Improving a minibinder against a DUF1638 domain-containing protein

The target is a DUF1638 domain-containing protein from Eubacteriales, with the sequence: MEVRIVACGIFQLELERVLEEIRTKCESDAEFKVIYTAPALHVDFDKLKDGITQALDNNTPEEKVVLFFGSMCHPEMNEFIEEYNVVKLEPKNCIELILGKERQNELEKSDKIFYITQGWLQNWREIFSQGQGWDEIDARQNFGFYDKILLLDTGVSEFNDEDILDFFEYTQVPIEIENIDLTVFKKSVVETLEKALGKKILTNIG

The starting binder has the sequence: GRRRVRRWLREVVRRILRSLPDREERNEFYQDVAILYDEFRRDGSGSLEDLLRFLQRNPELFARFSPVFIALLREELR

Modelled complex:
Amino acid sequence: MEVRIVACGIFQLELERVLEEIRTKCESDAEFKVIYTAPALHVDFDKLKDGITQALDNNTPEEKVVLFFGSMCHPEMNEFIEEYNVVKLEPKNCIELILGKERQNELEKSDKIFYITQGWLQNWREIFSQGQGWDEIDARQNFGFYDKILLLDTGVSEFNDEDILDFFEYTQVPIEIENIDLTVFKKSVVETLEKALGKKILTNIG
Amino acid sequence: GRRRVRRWLREVVRRILRSLPDREERNEFYQDVAILYDEFRRDGSGSLEDLLRFLQRNPELFARFSPVFIALLREELR
């Protein structure tokens, strides 16, 4: 049985790590095909919609289709995906997918935080400088709201110090790195895949 | 001028990062860097003299940054 996964490229590294774990431990014959949309599409709703719908087109009747985007990534997300019999993730945004709502609320009790992962760190120029047209002055105005930038180290890759320093110089907001495992993210991915398949994939022996 | 001082500051930061062995020390250093850059941005002149004067008033930052600044200056005079 084939499962088509349409996902935001911003967390491609994390999703591929989780899918590899699922493939090695899965007792189902399900095969996963992943189509990633470009990370910069976050800032252009029309291009995001086009990218998602192109990735959803031409599926076979036997394919199960899963959408790994936060429900608030596009204001009309729920409307245009209704035409495509897909199962989507429940969390509202990409950071909630990794942190979970409870951990995010805990962190924000004392600080205004802008969260990034390696995907954000690799693509911020395309997202902000090119996509939004923000020069350094615009960036400082918009990021000045935050007390810190929290770079979530999910263990999927090593960070490049030059990338961190470049983003710090762009935003002028202190960057702090925190380890966060993929437990919440993996749970969300597995639950969504099981919903699409109509069966358990890691607890089925058999 | 100001652009040259910014380039020197980036190089000093880069050299210190290469010598830091672990994550917690690097996180603490990123905070020190943010403090120094905020002072550099706040100072209208952006001169090296003003930056060094700020470091002299802040002993922990002085200990952290001054040796690398001096080493870099010595390299450029050769």
């Amino acid at each position: 049985m084939e499962v088509r996964i349409v996902a935001c490229g911003i967390f491609q590294l994390e999703l591929e790590r989780v899918l590899e774990e699922i493939r090695t431990k899965c007792e189902s014959d399900a095969e996963f095909k992943v189509i990633y949309t470009a990370p910069a599409l976050h800032v252009d709703f029309d291009k995001l919609k086009d990218g998602i719908t192109q990735a959803l087109d031409n599926n076979t009747p036997e394919e199960k289709v899963v959408l790994f985007f936060g429900s608030m990534c596009h204001p009309e997300m729920n409307e245009f995906i209704e035409e495509y019999n897909v199962v989507k993730l429940e969390p509202k945004n990409c950071i909630e997918l990794i942190l979970g709502k409870e951990r995010q609320n805990e962190l924000e009790k004392s600080d205004k935080i802008f969260y990034i992962t390696q995907g954000w760190l690799q693509n911020w120029r395309e997202i902000f400088s090119q996509g939004q047209g923000w020069d350094e002055i615009d960036a400082r105005q918009n990021f000045g709201f935050y007390d810190k930038i929290l770079l979530l180290d999910t263990g999927v890759s090593e960070f490049n110090d030059e990338d961190i320093l470049d983003f710090f110089e762009y935003t002028q907001v202190p960057i702090e790195i925190e380890n966060i495992d993929l437990t919440v993210f993996k749970k969300s991915v597995v639950e969504t895949l099981e919903k699409a398949l109509g069966k358990k994939i890691l607890t089925n022996i058999g | 001028g100001r652009r040259r001082v910014r380039r020197w500051l980036r190089e000093v930061v880069r050299r210190i990062l290469r010598s830091l062995p672990d994550r917690e020390e690097r996180n603490e250093f990123y905070q020190d860097v943010a403090i120094l850059y905020d002072e550099f941005r706040r100072d209208g002149s952006g001169s090296l003299e003003d930056l060094l004067r700020f470091l002299q008033r802040n002993p922990e930052l002085f200990a952290r940054f001054s040796p690398v600044f001096i080493a870099l200056l010595r390299e450029e005079l050769r």

All structures and effects of substitutions described here come from computational prediction rather than measurement.

Design 1. With R6E, the binder is predicted to grip the target better. In the starting design, R6 on the binder's first helix lies close to the target's R140, placing two positive charges side by side. The glutamate that replaces it makes no lasting contact with the target, so the benefit probably comes from relieving that repulsion. A substitution can help simply by removing an unfavorable neighbor. R6E is carried forward.

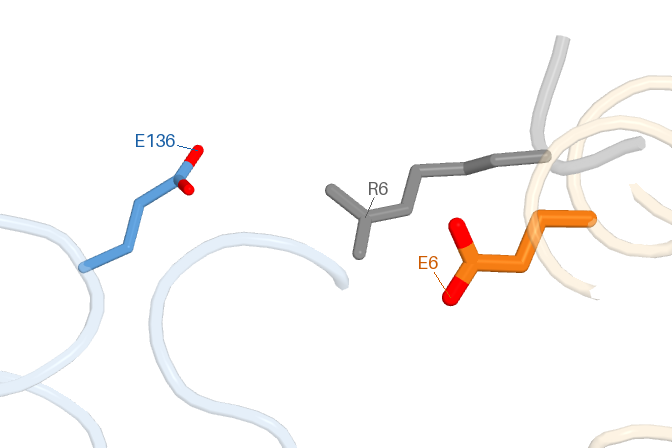
R6E near the target's E136, with the old side chain in gray, the new one in orange and target residues in blue. Here and below, any dashes link polar atoms that lie close in one sampled model; the description keeps to bonds found in a majority of the models.

Design 2. N27Q/V33M is expected to weaken binding greatly. Both positions lie on the binder's second helix. In the best design so far, N27 hydrogen bonds to the target's D153 and N179 and rests against I177, while V33 touches the target's F168. Both replacements are longer and more flexible, and may not fit where the compact originals do. The model can no longer place the binder reliably, so there are no new contacts to interpret, and this design alone cannot say which substitution is responsible. Neither is kept.

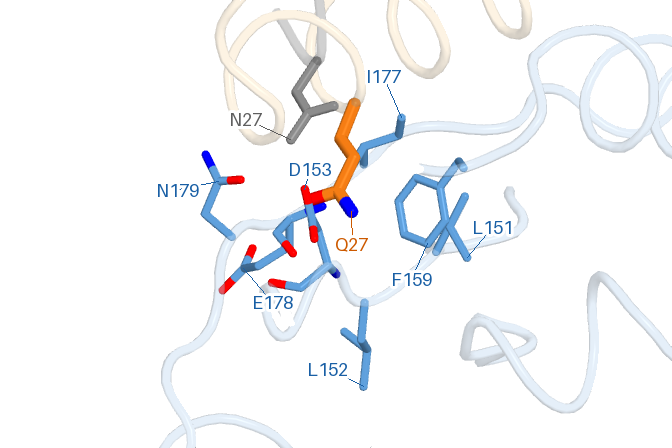
N27Q, with the variant laid onto the earlier design's pose, among target residues including D153, I177 and N179.

Design 3. Carrying R26L, the binder is predicted to attach less firmly. R26, on the second helix, forms a salt bridge with the target's D161. Leucine has no charge to offer that aspartate and only grazes the target's I177. The binder shifts, and its N27 loses contact with D153 and I177. Binder R23 gives up a hydrogen bond to the backbone of S157 and meets I177 and N179 instead, while binder L17 settles against L165. These new contacts apparently do not make up for the losses, which suggests that the salt bridge helps hold the helix in position. R26 stays.

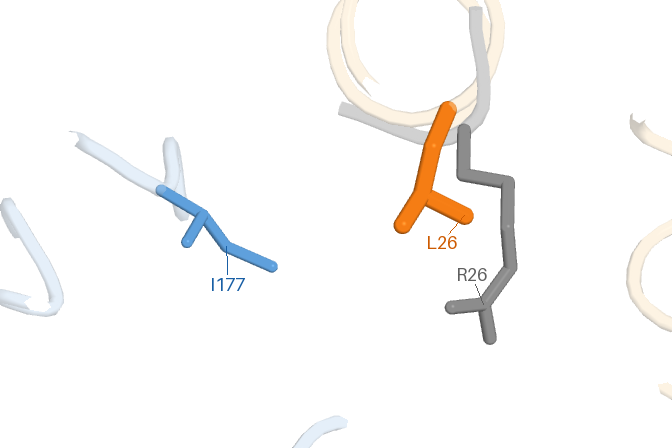
R26L beside the target's I177, with the old binder laid onto the new pose.

Design 4. The binder bearing R10K/Y30L falls far short of the best design so far in predicted binding. R10, on the first helix, forms salt bridges with the target's E162, D166 and E169, hydrogen bonds to the backbone of E162, and lies against L165. Y30, on the second helix, hydrogen bonds to the target's D161 and covers I164 and I177. Lysine keeps the charge but lacks arginine's broad guanidinium group, which can engage several partners at once, and leucine has neither tyrosine's ring nor its hydroxyl. Either change could be costly, and the model finds no dependable arrangement for the complex. The pair is dropped.

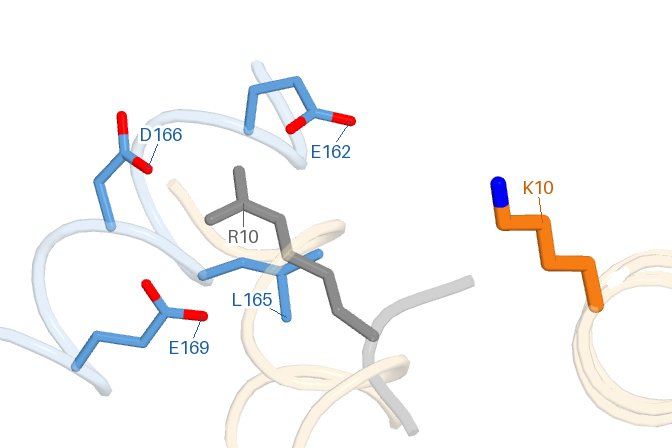
R10K with the target's E162, L165, D166 and E169, the variant laid onto the earlier design's pose.

Design 5. With F54Y/L55V, the modelled grip on the target is much worse. These residues belong to the binder's third helix and make no persistent contact with the target before or after substitution, so the contacts do not explain the result. One possibility is that adding a hydroxyl and shortening a hydrophobic side chain disturbs the binder's own packing. Valine also favors helices less than leucine does. Both substitutions are discarded.

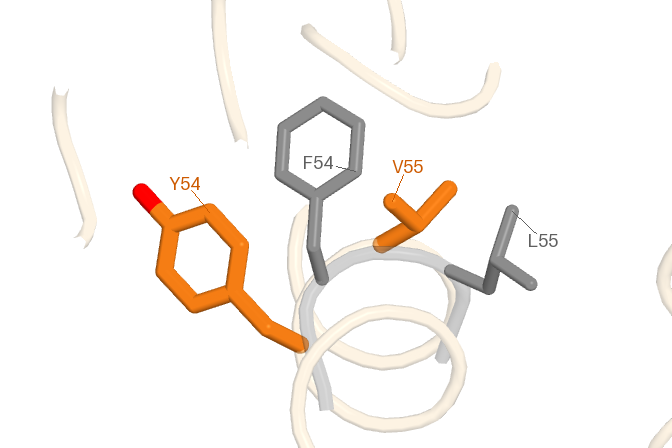
F54Y/L55V, with no target residue close enough to be drawn.

Design 6. N27Q by itself is expected to weaken binding sharply. As in design 2, the binder has no reliable placement, which shows that this substitution is enough to cause a large predicted loss without V33M. Glutamine carries the same amide as asparagine, but one carbon farther from the backbone. The likely lesson is that the site formed by the target's D153, I177 and N179 needs the amide at a particular distance. V33M remains untested on its own, and the best design so far still carries only R6E.

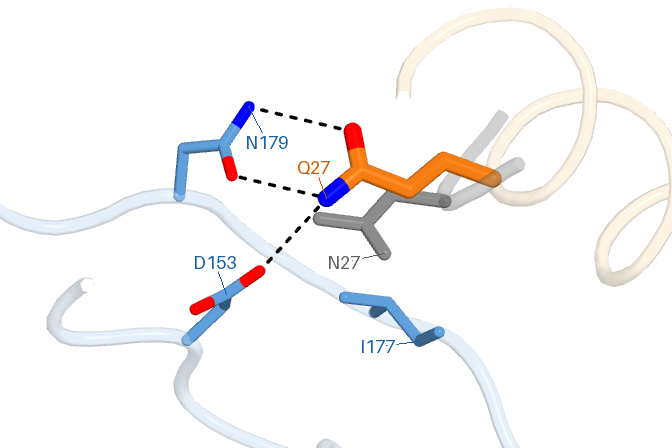
N27Q with the target's D153, I177 and N179.

Design 7. Carrying W8F/R18A, the binder is predicted to attach more firmly. Both positions are on the first helix, and neither the old nor the new side chains touch the target consistently. Elsewhere, binder E6 gains a hydrogen bond to the target's Q172, and binder A34 moves its contact from P174 to E176. A smaller aromatic ring and a helix-favoring alanine may subtly change how the binder sits, but any such effect is indirect and cannot be assigned to either substitution. Both are carried forward with R6E.

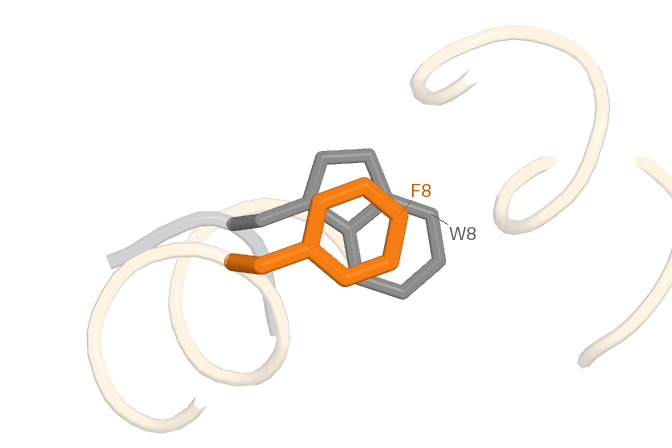
W8F, with no target residue near enough to be shown.

Design 8. The binder bearing R26K/Y30F does far worse in prediction than the best design so far. K26 preserves the salt bridge with the target's D161. F30 still touches the target's I164, but without a hydroxyl it cannot hydrogen bond to D161, and it also leaves I177. The binder shifts, gaining some contact through R14, L17 and R23, while its E6, R23 and N27 lose their hydrogen bonds to Q172, the S157 backbone and D153, respectively. The missing hydroxyl is a plausible cause, although the lysine may contribute. Keeping the salt bridge is evidently not sufficient, and neither substitution is retained.

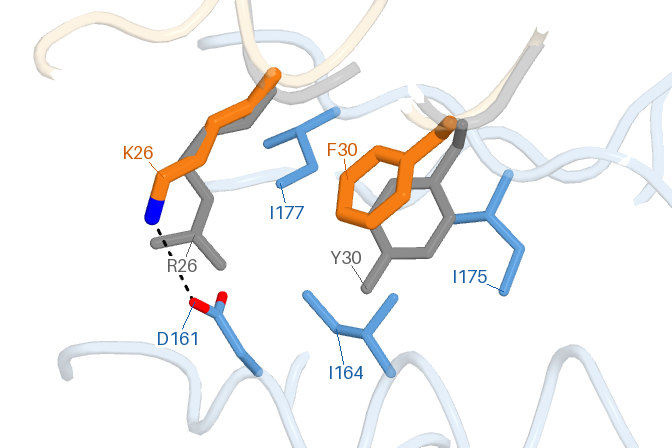
R26K/Y30F with the target's D161, I164, I175 and I177, the old binder laid onto the new pose.

Design 9. With R3A/R26V, the binder is predicted to hold the target far less well. Position 3, near the start of the first helix, has no regular target contact as either arginine or alanine. V26 loses the salt bridge to the target's D161 and finds no replacement. Much as in design 3, the binder moves, its R23 trades the S157 backbone for I177 and N179, and its N27 lets go of D153. Binder E6 also loses Q172. The resemblance points toward position 26, though R3A cannot be cleared. The pair is set aside.

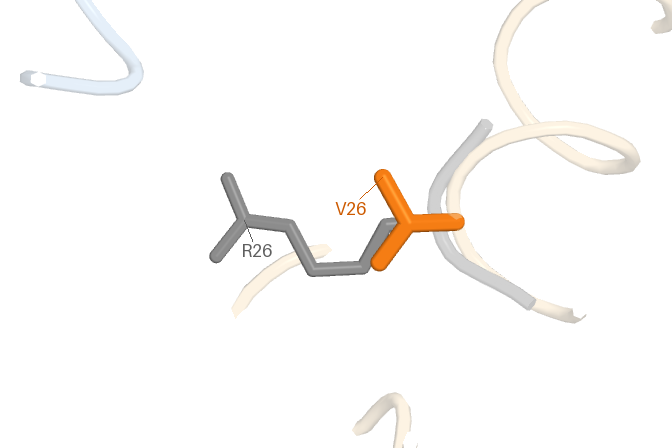
R26V, with the old binder laid onto the new pose and no target residue close enough to be drawn.

Design 10. R74I is expected to weaken binding. Position 74 lies on the binder's fourth helix, where neither residue makes sustained contact with the target, so the interface offers no explanation. Replacing a charged, helix-friendly residue with a branched hydrophobic one might affect the binder's fold. R74 is retained.

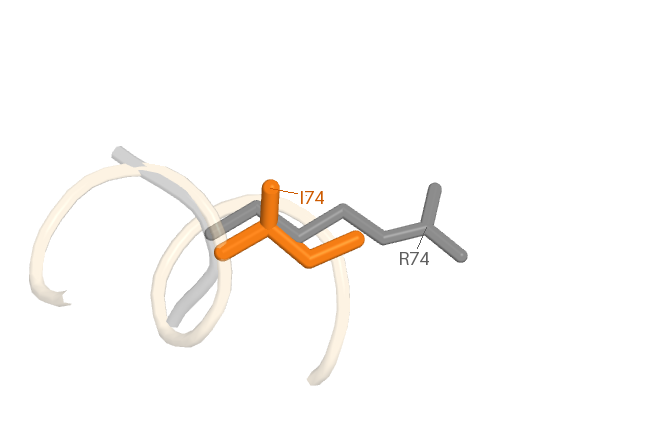
R74I, with no target residue within drawing distance.

Design 11. Carrying R26V/R41Q, the binder should attach much less firmly, according to the model. V26 again gives up the salt bridge with the target's D161, this time just brushing I177. R41, at the far end of the second helix, hydrogen bonds to the backbone of the target's Q172 and lies against P174, whereas the shorter Q41 only skims R140 and Q172. The binder shifts, and again its R23 turns to I177 and N179 and its E6 loses Q172. Loosening both ends of the helix could account for the large drop, but the share due to each substitution is unknown. Neither is kept.

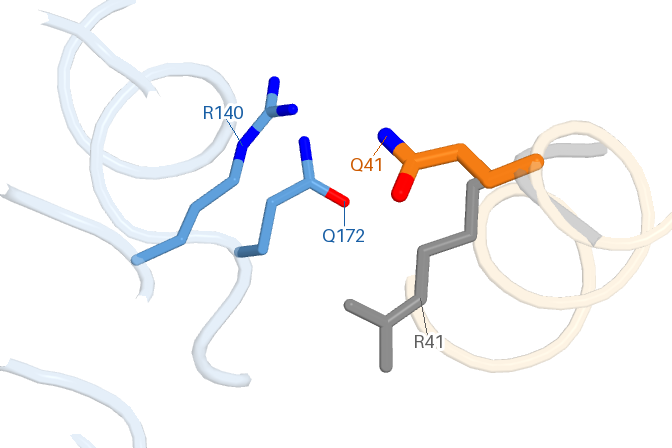
R41Q near the target's R140 and Q172, with the old binder laid onto the new pose.

Design 12. The binder bearing Y30H/Y37F is predicted to underperform the best design so far. On the second helix, H30 keeps tyrosine's hydrogen bond to the target's D161 and its contacts with I164 and I177. F37 stays against the target's F168 and also reaches L165. Binder Q31 gains contacts with E176 and the I177 backbone, while binder R10 loses its hydrogen bond to the E162 backbone and some contact with E169. These modest changes do not clearly explain the decline. It is milder than with the pairs containing Y30L or Y30F, consistent with a preference for a ring that can hydrogen bond, though the accompanying substitutions differ. Both tyrosines stay.

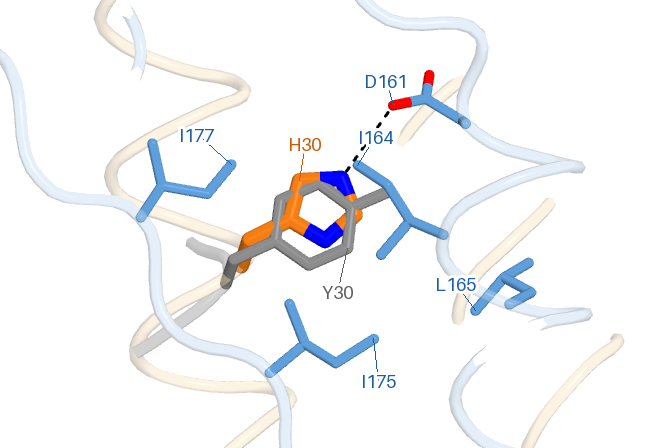
Y30H with the target's D161, I164, L165, I175 and I177.

Design 13. With S19R/G46A, the binder's computed grip on the target improves. Position 19 is on the first helix and position 46 is in a loop, and neither engages the target before or after. Elsewhere, binder R2 gains a hydrogen bond to the target's Q172, and binder Y37 adds contact with L165. Arginine favors helices more than serine does and adds positive charge to a binder facing an acidic surface, while alanine may stiffen the loop. These are possible explanations, and the two effects cannot be separated. Both substitutions join R6E/W8F/R18A.

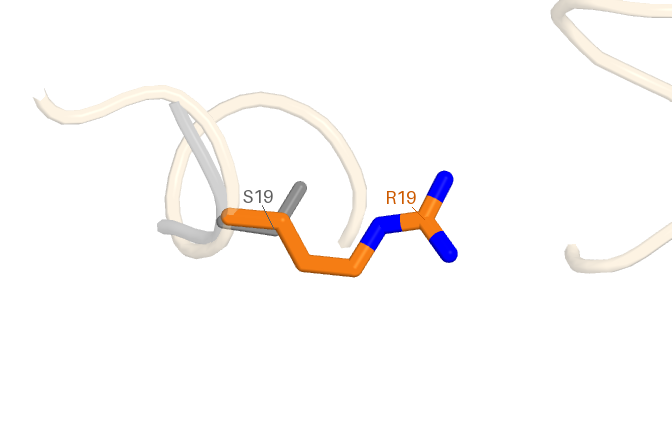
S19R, with no target residue close enough to appear.

Design 14. R4E/R41E is expected to weaken binding substantially. Position 4, on the first helix, has no stable target contact with either side chain. In the best design so far, R41 hydrogen bonds to the backbone of the target's D147 and rests on P174. E41 loses these interactions and touches only Q172. Glutamate cannot donate a hydrogen bond to a backbone carbonyl as arginine can, and the two charge reversals make the binder less complementary to this acidic surface. Either effect may contribute, and the pair is not carried forward.

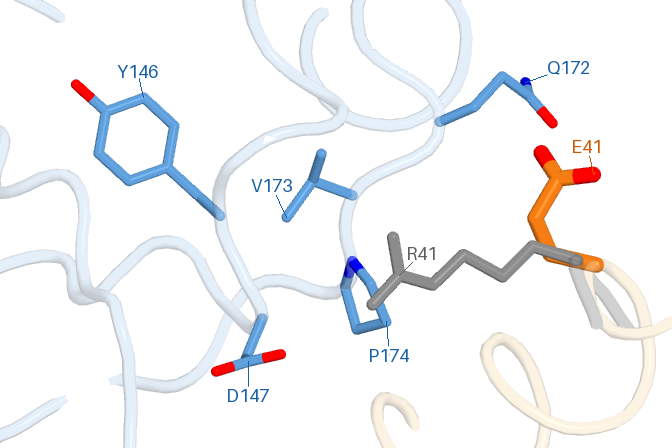
R41E with the target's Y146, D147, Q172, V173 and P174.

Design 15. Carrying V13A/Y30L, the binder is predicted to attach far less firmly. V13, on the first helix, makes hydrophobic contact with the target's L165, which alanine may be too small to maintain. Y30L removes the ring that lies over the target's I164 and I177, along with the hydroxyl that bonds to D161. The model cannot settle on a trustworthy placement. Y30L also appears in design 4, with the same result, which makes it the common suspect without isolating it. Both substitutions are dropped.

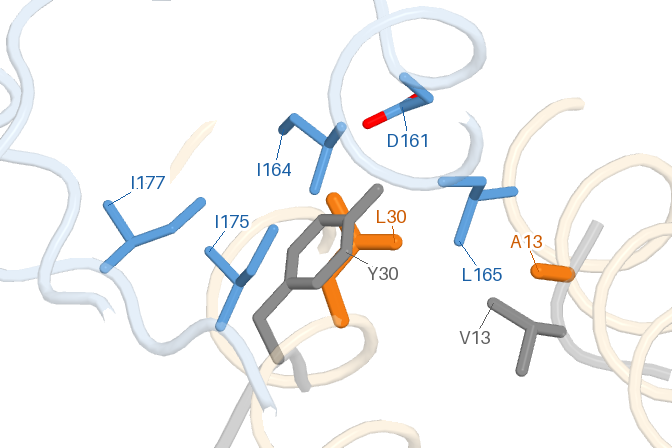
V13A/Y30L with the target's D161, I164, L165, I175 and I177, the variant laid onto the earlier design's pose.

Design 16. The binder bearing R26L, now alongside the substitutions from designs 7 and 13, falls far below the best design so far in predicted binding. Leucine again removes the charge that pairs with the target's D161. In design 3 the binder finds a shifted position, but here its placement is too uncertain to interpret. The size of the penalty depends on the surrounding sequence, yet both designs favor arginine, and R26 stays.

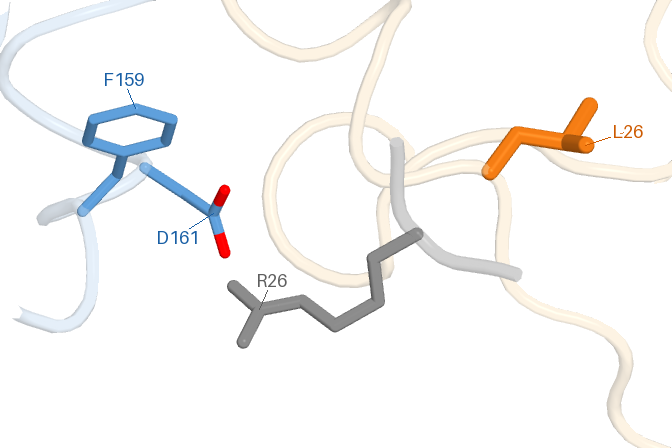
R26L near the target's F159 and D161, with the variant laid onto the earlier design's pose.

The best design overall is design 13, which carries R6E/W8F/R18A/S19R/G46A. It has a confidently modelled interface and is predicted to bind far better than the starting design. Its sequence is: GRRRVERFLREVVRRILARLPDREERNEFYQDVAILYDEFRRDGSASLEDLLRFLQRNPELFARFSPVFIALLREELR

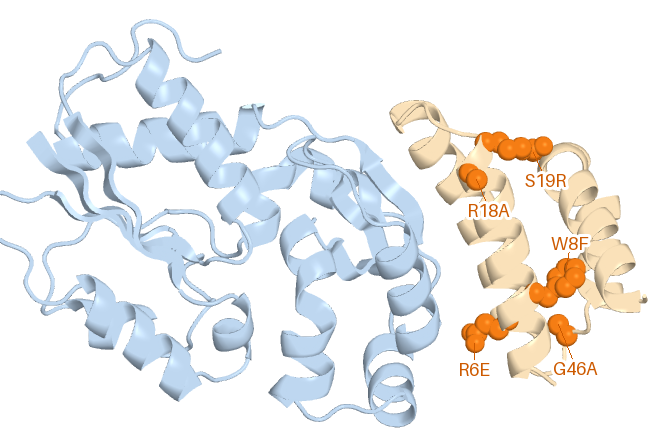
The whole final complex, with the target in pale blue, the binder in pale orange and the side chains that differ from the start as orange spheres.

For this target, the predictions favor a binder whose first two helices present positive charges to an acidic surface and cover the hydrophobic residues within it. Binder R10 pairs with the target's E162, D166 and E169, R14 with E162, R23 with D153, and R26 with D161. Binder V13, Y37 and F40 supply nonpolar contact with the target's L165 and F168. The clearest preferences, each supported by a single substitution, are for arginine over leucine at binder position 26 and for the short amide of asparagine at 27, which meets the target's D153 and N179. Paired substitutions suggest keeping tyrosine at 30, to bond to the target's D161 while covering I164 and I177, and arginines at 10 and 41, the latter reaching the target's backbone near P174.

The predictions argue against a positive charge at binder position 6, near the target's R140. Glutamate does better there and bonds to the target's Q172 in the final model, despite lying near E169. They also discourage uncharged hydrophobic residues at 26, a longer amide at 27, and reversing the charges at 4 and 41 together. The favored substitutions leave the central contact residues intact, relieving a repulsion or changing positions outside the interface. Those outer positions still call for care, since F54Y/L55V and R74I lower predicted binding without any lasting contact with the target.